User: What surface of the target does this nanobody cover? The target is a CBS domain-containing protein from an Armatimonadota bacterium, possibly just one domain of it.

Target: MNLSEIMTKELVTCTADETLTQAAKKMGDANVGSCPVVEGEQLVGLLTDRDIATRAVAKGLDPSTTKVSQVMTRDVITGHPQMSIEDACELLSENQIRRLPVVEGKKLVGFVALADLAIDVDEEEMVAETLHKISMPSKW

Starting nanobody: QVQLQESGGGLVQAGGSLRLSCVASGRTISDDLMVWFRQAPGKERKFVAAIYKEKSKYAESVKGRFTISRDNAKNTVHLQMNSLKPEDTAVYYCHSIDQNRDRDYWGKGTQVTVSS

In silico complex, binder last:
């Protein structure tokens, strides 16, 4: 079983050119704390509510004129459609993330959430181990 | 401040039933992945059941005996435990995963003791 079989294709995304106000409104309306950033179809970053707080608000930047590209995280941990469920679980737990963007080449094609793995995957022991590891304090 | 409070544990004879509840305060858990774990003395914490929206999953050892459910109006998750066995004796923990924000929360646990 691979990510293409369980991934969510309905994506809430931001563009690098839009303002933080526009992006934050999308994130609030979708009730998410992070938003993949695209240029065309290509994944170019990830905007988080922490990015906005620490890189814009803390620095007194005006969210109505500041662009997503100015504050977004550029090193995004991703999967690919042919990636095994086992490898995806390891990425989630090792990086302490609960949502994994899925790219084909550079094109954002979906994401896998921890809930998809926990509920839809018939690998009970792997799922239990992932849930346990992701809830532990992070280590180096 | 987010808190999860478990209740409904106690001492019960084998074959009996208990209903655990986990009430959340400080945030709404209706979009969370909710999980019950249990920890027997000297053992690792083990998965029992999970619920996400309308879908649920169970450990093989409890399938058919335990039912997880949620009441979003009361911001609560339940674990109905039937046909209890001494092997079910453990501290039961509620775990809330906010996957949208990469955060999770643990309750303090409730003791379930099943006597033979």
């Amino acid at each position: 079983m691979n990510l293409s079989e369980i991934m969510t294709k309905e994506l809430v995304t931001c563009t690098a050119d839009e303002t933080l106000t526009q992006a934050a409104k999308k994130m609030g309306d979708a009730n998410v704390g992070s938003c993949p950033v695209v240029e065309g179809e290509q994944l170019v970053g990830l905007l988080t509510d922490r990015d906005i707080a620490t890189r814009a608000v803390a620095k007194g930047l005006d969210p109505s004129t500041t662009k997503v590209s100015q504050v977004m995280t550029r090193d995004v941990i991703t999967g690919h459609p042919q990636m095994s469920i086992e490898d995806a679980c390891e990425l989630l737990s090792e990086n302490q993330i609960r949502r994994l963007p899925v790219v084909e080449g550079k094109k954002l094609v979906g994401f896998v959430a921890l809930a998809d793995l926990a509920i839809d995957v018939d690998e009970e022991e792997m799922v239990a181990e992932t849930l346990h590891k992701i809830s532990m304090p992070s280590k180096w | 401040q987010v808190q999860l409070q478990e209740s409904g544990g106690g001492l019960v004879q084998a074959g009996g039933s208990l209903r655990l509840s986990c009430v959340a305060s400080g945030r709404t858990i209706s979009d969370d992945l909710m999980v019950w774990f249990r920890q027997a003395p000297g053992k690792e914490r083990k998965f029992v059941a999970a619920i996400y929206k309308e879908k649920s999953k169970y450990a093989e050892s409890v399938k058919g005996r335990f039912t997880i459910s949620r009441d979003n109006a009361k911001n609560t998750v339940h674990l109905q435990m039937n046909s209890l066995k001494p092997e079910d004796t453990a501290v039961y923990y509620c775990h809330s995963i906010d996957q949208n924000r990469d955060r999770d929360y643990w309750g303090k646990g409730t003791q379930v003791t099943v006597s033979s």

Reply: It covers a mostly helical stretch from Leu114 to Ser135, plus neighbouring patches around Asn31 and Arg98. Numbering runs sequentially along each chain, not by an antibody scheme. All structures and binding changes here are computed, not measured.

User: Tell me if A59L+I97V compromises predicted binding.

Reply: No, it stays about level, and the starting design remains the running best. In CDR3, Val97 rests against the target's Arg98 and Leu114 as isoleucine does, though the binder's Asp102 stops packing against Arg98. In CDR2, Ala59 grazes the target's Glu124, while Leu59 finds no steady partner.

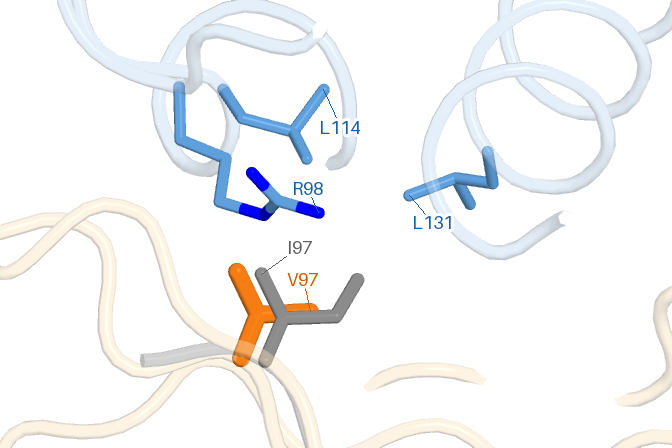
I97V beside the target's Arg98, Leu114 and Leu131, with the old side chain gray, the new one orange and target residues blue. Only one of the repeated predictions is pictured each time, with dashes for its possible hydrogen bonds; the discussion ignores those that don't recur across predictions.

User: Is S56F+A59I+Q99L a predicted upgrade or downgrade?

Reply: A downgrade, with no reliable placement on the target. Ser56 and Ala59 are peripheral, but the binder's Gln99 hydrogen-bonds to the backbone of the target's Leu114 and Ala115. Leucine's side chain cannot do that, a plausible cause, though any of the replacements could contribute.

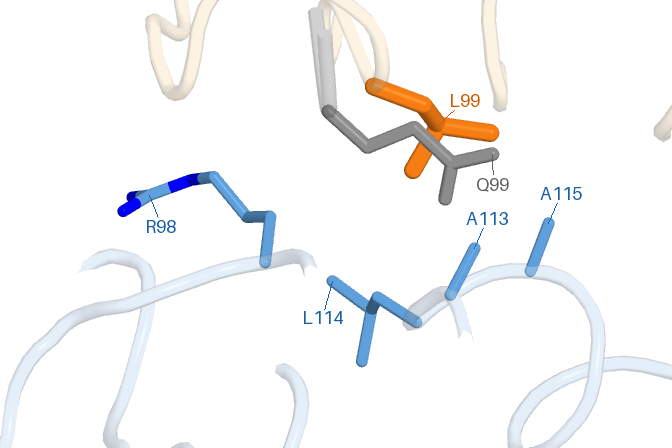
Q99L near the target's Arg98, Leu114 and Ala115.

User: Does V35Y make the nanobody a weaker binder in the model?

Reply: Yes, weaker, and its position becomes uncertain. Val35 in CDR1 lies against the target's Leu131, where a much bulkier tyrosine may not fit.

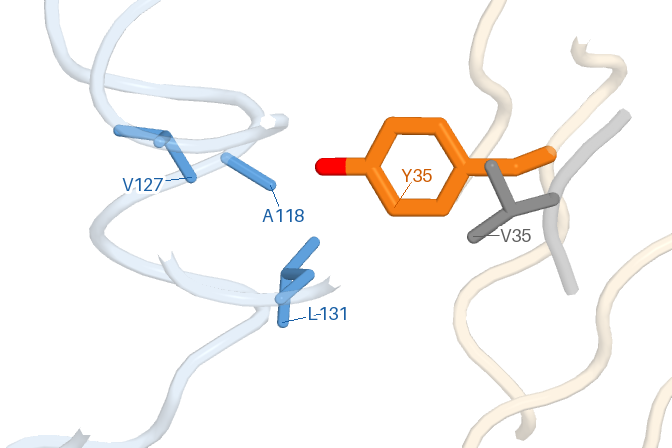
V35Y near the target's Ala118, Val127 and Leu131.

User: Tell me if R101H is expected to compromise binding.

Reply: It isn't; it strengthens it, and becomes the running best. Arg101 in CDR3 hydrogen-bonds to the target's Asn31 and forms a salt bridge with Asp49. Histidine instead lies against Asn31, Val32 and Gly33. A compact ring fitted to this loop seems worth more than the charge pair.

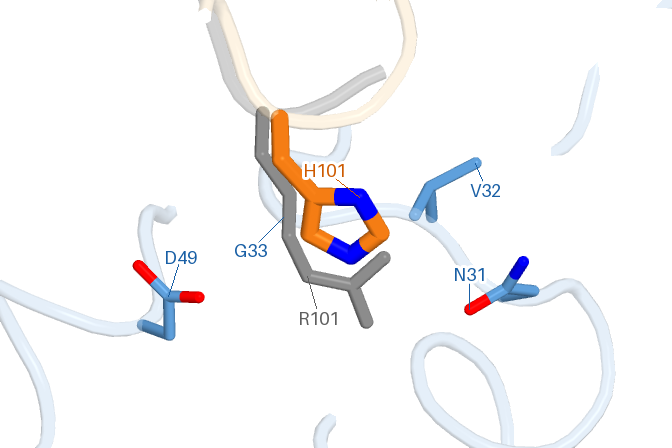
R101H with the target's Asn31, Val32, Gly33 and Asp49.

User: For predicted binding, is K55R+K57R+D102N an upgrade or a downgrade?

Reply: An upgrade, and all three join the running best. Arg55 keeps lysine's contact with the target's Ile119 and salt bridge to Asp120. Lys57 bonds to the target's backbone at Val121, while arginine, with more hydrogen-bond donors, also reaches Ala118 and Ile119. Asn102 keeps a backbone bond to the target's Arg98 and adds one to Gln96. The binder's Val35 leaves Leu131. No replacement can take sole credit.

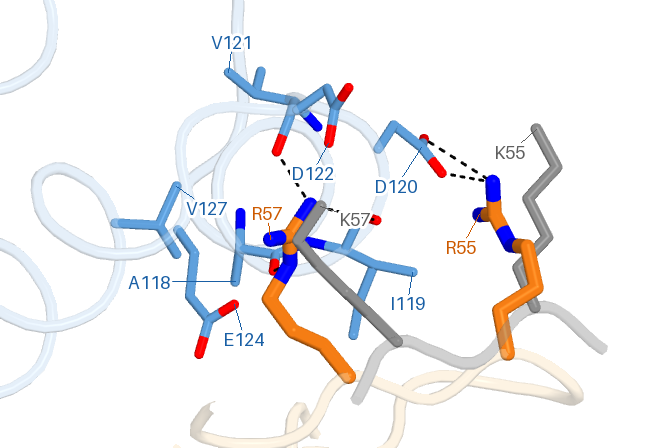
K57R and K55R along the target's Ala118 to Asp122.

User: Does Y52L make it a weaker binder in the predictions?

Reply: Yes, so tyrosine stays. Either residue at this CDR2 position touches the target's Ala115 and Ile119, but with leucine the binder's Leu33 loses the target's Leu114. Tyrosine may help seat the surrounding hydrophobic cluster.

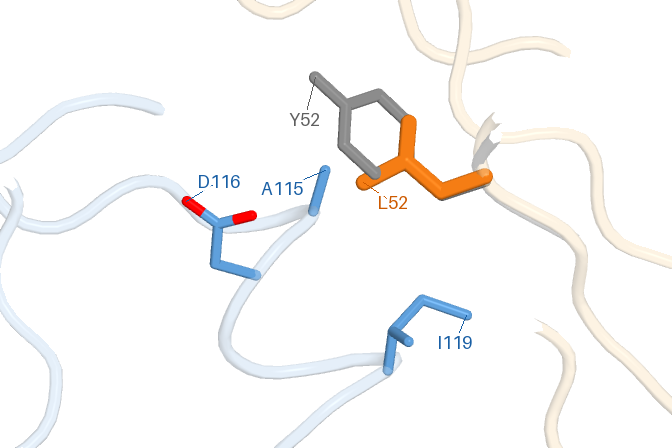
Y52L beside the target's Ala115, Asp116 and Ile119.

User: Tell me if R55L+A59P+N100D compromises modelled binding.

Reply: It does, and is dropped. Leu55 still touches the target's Ile119 but cannot pair with Asp120, and Pro59 remains peripheral. Asp100 in CDR3 trades a hydrogen bond to the target's Asn31 backbone for a salt bridge with its Arg99. The new charge pair apparently fails to offset the losses.

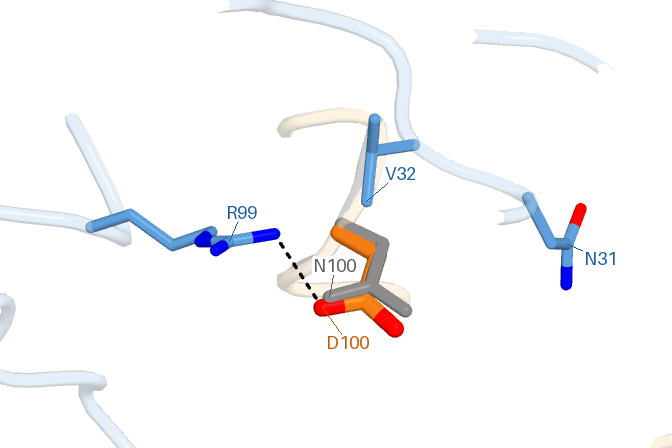
N100D near the target's Asn31, Val32 and Arg99.

User: Is A59N a predicted upgrade or downgrade?

Reply: Neither; a sideways move, and it is not kept. Like alanine, asparagine only brushes the target's Glu124.

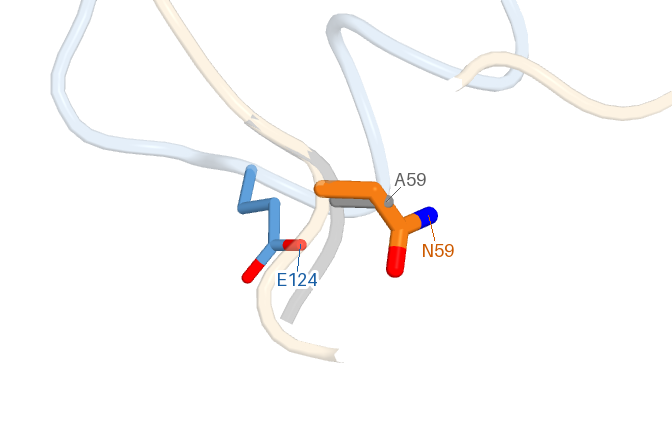
A59N beside the target's Glu124.

User: Is Y52F+R103G expected to weaken binding?

Reply: Yes, greatly. Phe52 still meets the target's Ala115 and Ile119, and position 103 is marginal either way. Yet the binder's Leu33 loses Leu114 and its Asn102 loses a hydrogen bond to Arg98, although Arg55 gains a salt bridge to Asp116. The missing hydroxyl could matter, as could glycine loosening CDR3.

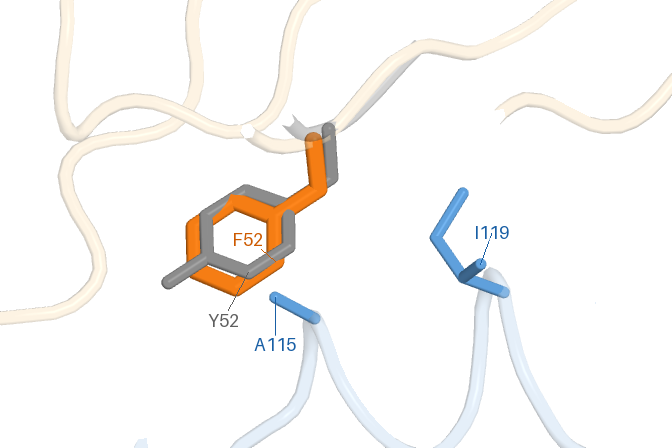
Y52F against the target's Ala115 and Ile119.

User: Tell me if Y58T+N100R compromises predicted binding.

Reply: It doesn't; it strengthens it, and both enter the running best. Arg100 bonds to the target's backbone at Ala30 instead of Asn31, keeping the Val32 contact and the backbone pairing with Gly33. Thr58 gives up tyrosine's faint touch on the target's Glu124. Arginine's reach may help, but neither replacement is tested alone.

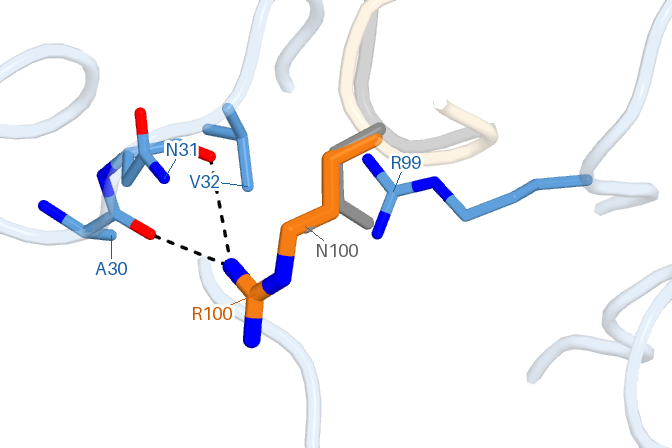
N100R by the target's Ala30, Asn31 and Val32.

User: In the model, is A59V an upgrade or a downgrade?

Reply: An upgrade, and the new running best. Valine settles against the target's Glu124, which alanine only skims, and the binder's Arg57 gains contact with Ile119. Since leucine and asparagine make no such contact, a short, branched shape may suit this edge.

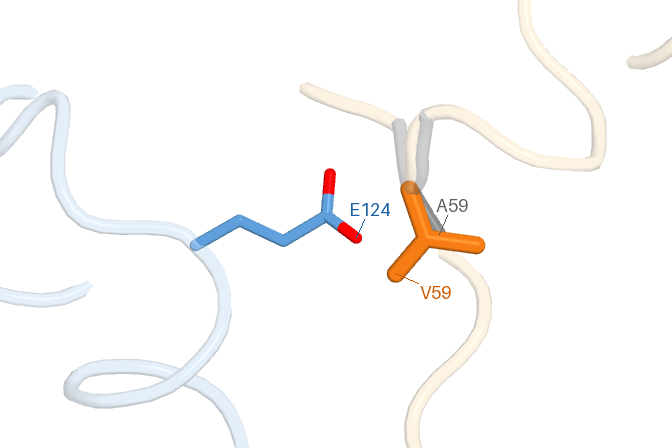
A59V beside the target's Glu124.

User: Does Y52T+V59Q+Q99E make it a weaker binder in the predictions?

Reply: Yes, much weaker. Thr52 retains the target's Ala115 and Ile119, but the binder's Leu33 loses Ile119, and Gln59 hardly reaches Glu124. Glu99 now lies against the target's Arg98 and Ala113, keeping the backbone bond to Ala115 but not Leu114. Several contacts erode together, so the blame cannot be assigned.

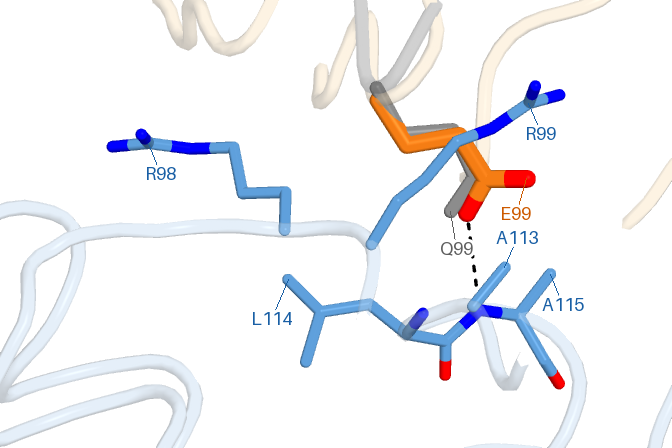
Q99E among the target's Arg98, Ala113, Leu114 and Ala115.

User: Tell me if L33A+I51V+R103Y is expected to compromise binding.

Reply: Yes, severely, and no dependable complex emerges. Leu33 in CDR1 nestles among the target's Leu114, Ala115, Ala118 and Ile119, whereas Ile51 and Arg103 are at the fringe. Alanine probably leaves a hydrophobic gap, though it is not tested alone.

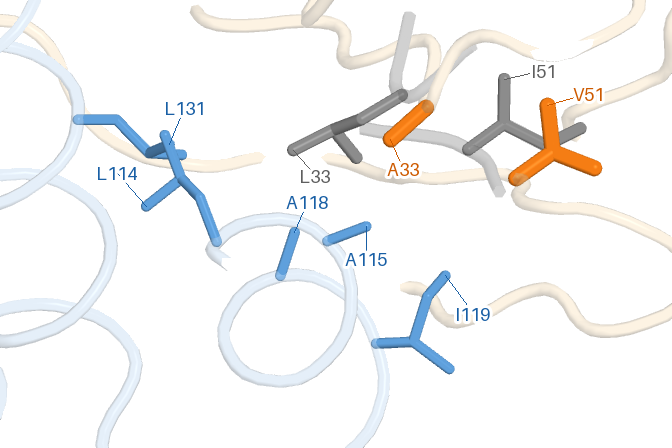
L33A and I51V near the target's Leu114, Ala115, Ala118 and Ile119.

User: Is Y52L+H101F a predicted upgrade or downgrade?

Reply: A large downgrade. Phe101 covers the target's Asn31 to Gly33 but lacks the hydrogen bond that His101 makes to Asn31 in the running best. With Leu52, the binder's Leu33 again loses Leu114, and its Phe37 also leaves Ser135. Y52L is unfavorable by itself, so phenylalanine's share is uncertain.

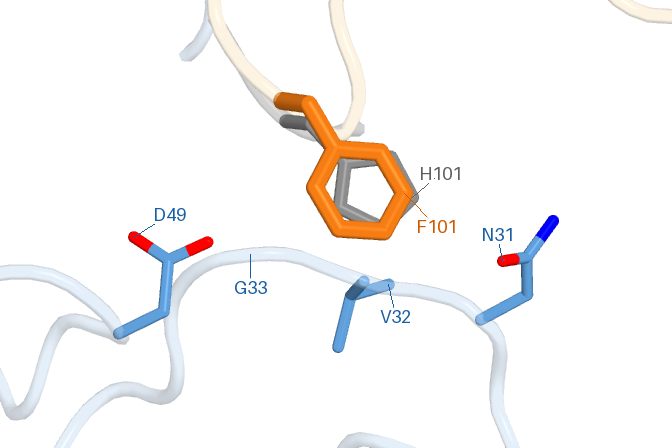
H101F with the target's Asn31, Val32 and Gly33.

User: Does R57M weaken modelled binding?

Reply: Yes. Arg57 bonds to the target's backbone at Ala118 and Val121 and leans on Ile119 and Val127. Methionine cannot donate those bonds and scarcely reaches the surface. The binder's Leu33 and Tyr52 also lose contacts, suggesting that arginine anchors this region.

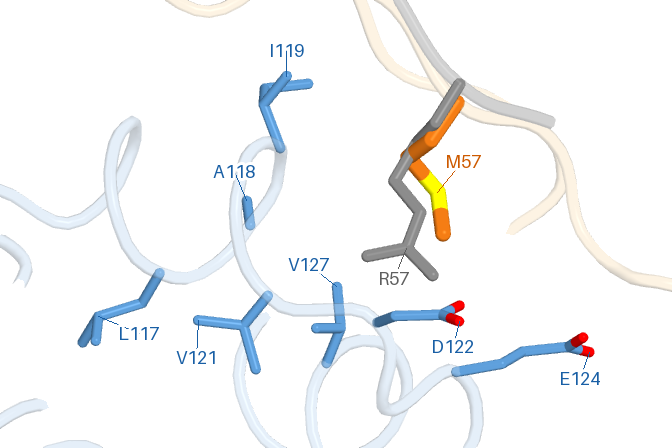
R57M near the target's Ala118, Ile119, Val121 and Val127.

User: Tell me if I51V compromises predicted binding.

Reply: No, it is essentially intact, and the running best stands. Both side chains merely graze the target's Ile119. This makes I51V an unlikely cause of the loss with L33A+I51V+R103Y.

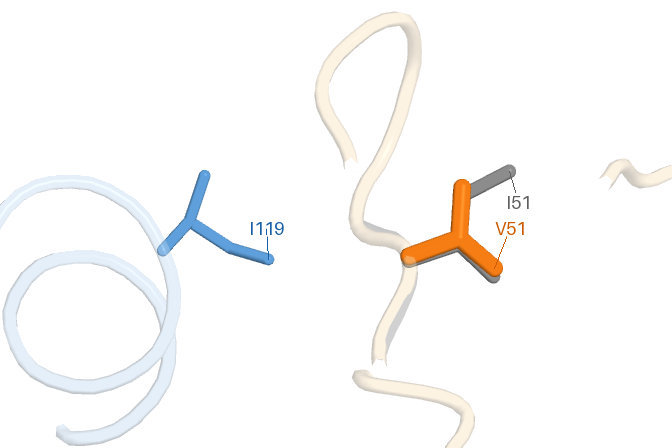
I51V near the target's Ile119.

User: For computed binding, is I97L an upgrade or a downgrade?

Reply: A downgrade. Leucine still meets the target's Arg98 and Leu114, and the binder's Asp104 gains contact with Ser135, but its Leu33 loses Leu114 and its Phe37 loses Ser135. Since valine seems tolerated here, branching close to the backbone may matter.

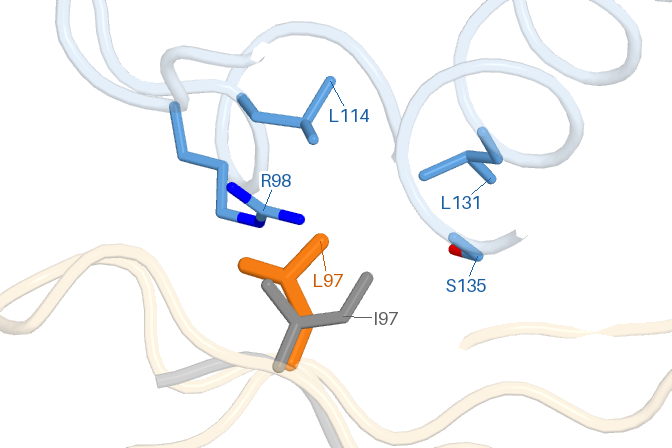
I97L among the target's Arg98, Leu114, Leu131 and Ser135.

User: Is N102W+D104Q expected to make it a weaker binder?

Reply: Yes, far weaker, with no trustworthy binding arrangement. In CDR3, Asn102 hydrogen-bonds to the target's Gln96 and Arg98, and Asp104 forms a salt bridge with Arg98. Adding tryptophan's bulk while removing the negative charge probably disrupts this polar network.

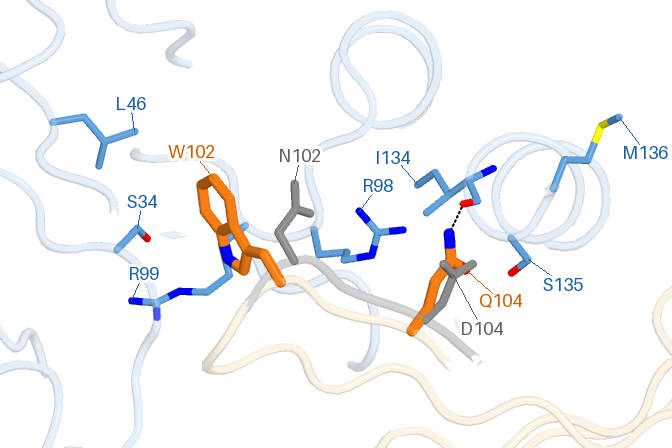
N102W and D104Q near the target's Arg98, Arg99 and Ser135.

User: Which design is best overall?

Reply: The one carrying K55R+K57R+Y58T+A59V+N100R+R101H+D102N. It is predicted to bind far better than the start, with a confidently modelled interface.

Final nanobody: QVQLQESGGGLVQAGGSLRLSCVASGRTISDDLMVWFRQAPGKERKFVAAIYKERSRTVESVKGRFTISRDNAKNTVHLQMNSLKPEDTAVYYCHSIDQRHNRDYWGKGTQVTVSS

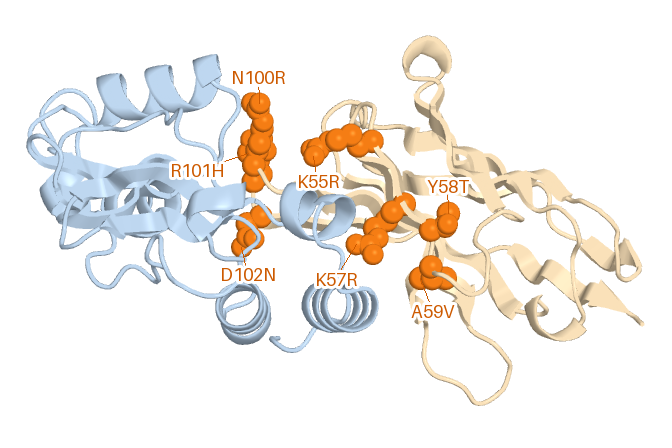
The final complex, with the target pale blue, the binder pale orange and side chains that differ from the start as orange spheres.

User: What does this target want from a binder?

Reply: The predictions favor hydrophobic cover over the target's Leu114 to Ile119, supplied by the binder's Leu33, Tyr52 and Ile97. Beside it, they favor arginines at binder positions 55 and 57, for the target's acidic Asp116 and Asp120 and its exposed backbone, and a compact Val59 against Glu124. The binder's framework residues Phe37, Phe47 and Trp106 cover the target's Ala128 to Met136.

In CDR3, they favor hydrogen-bonding side chains: Gln99 for the target's Leu114 and Ala115 backbone, Arg100 and His101 for its Ala30 to Gly33 stretch, and Asn102 with an acidic Asp104 around its Arg98.

They disfavor tyrosine at binder position 35, leucine at 52 or 97, and methionine at 57. Shrinking Leu33 or stripping CDR3 of its polar groups also looks risky, though that evidence comes only from combined replacements.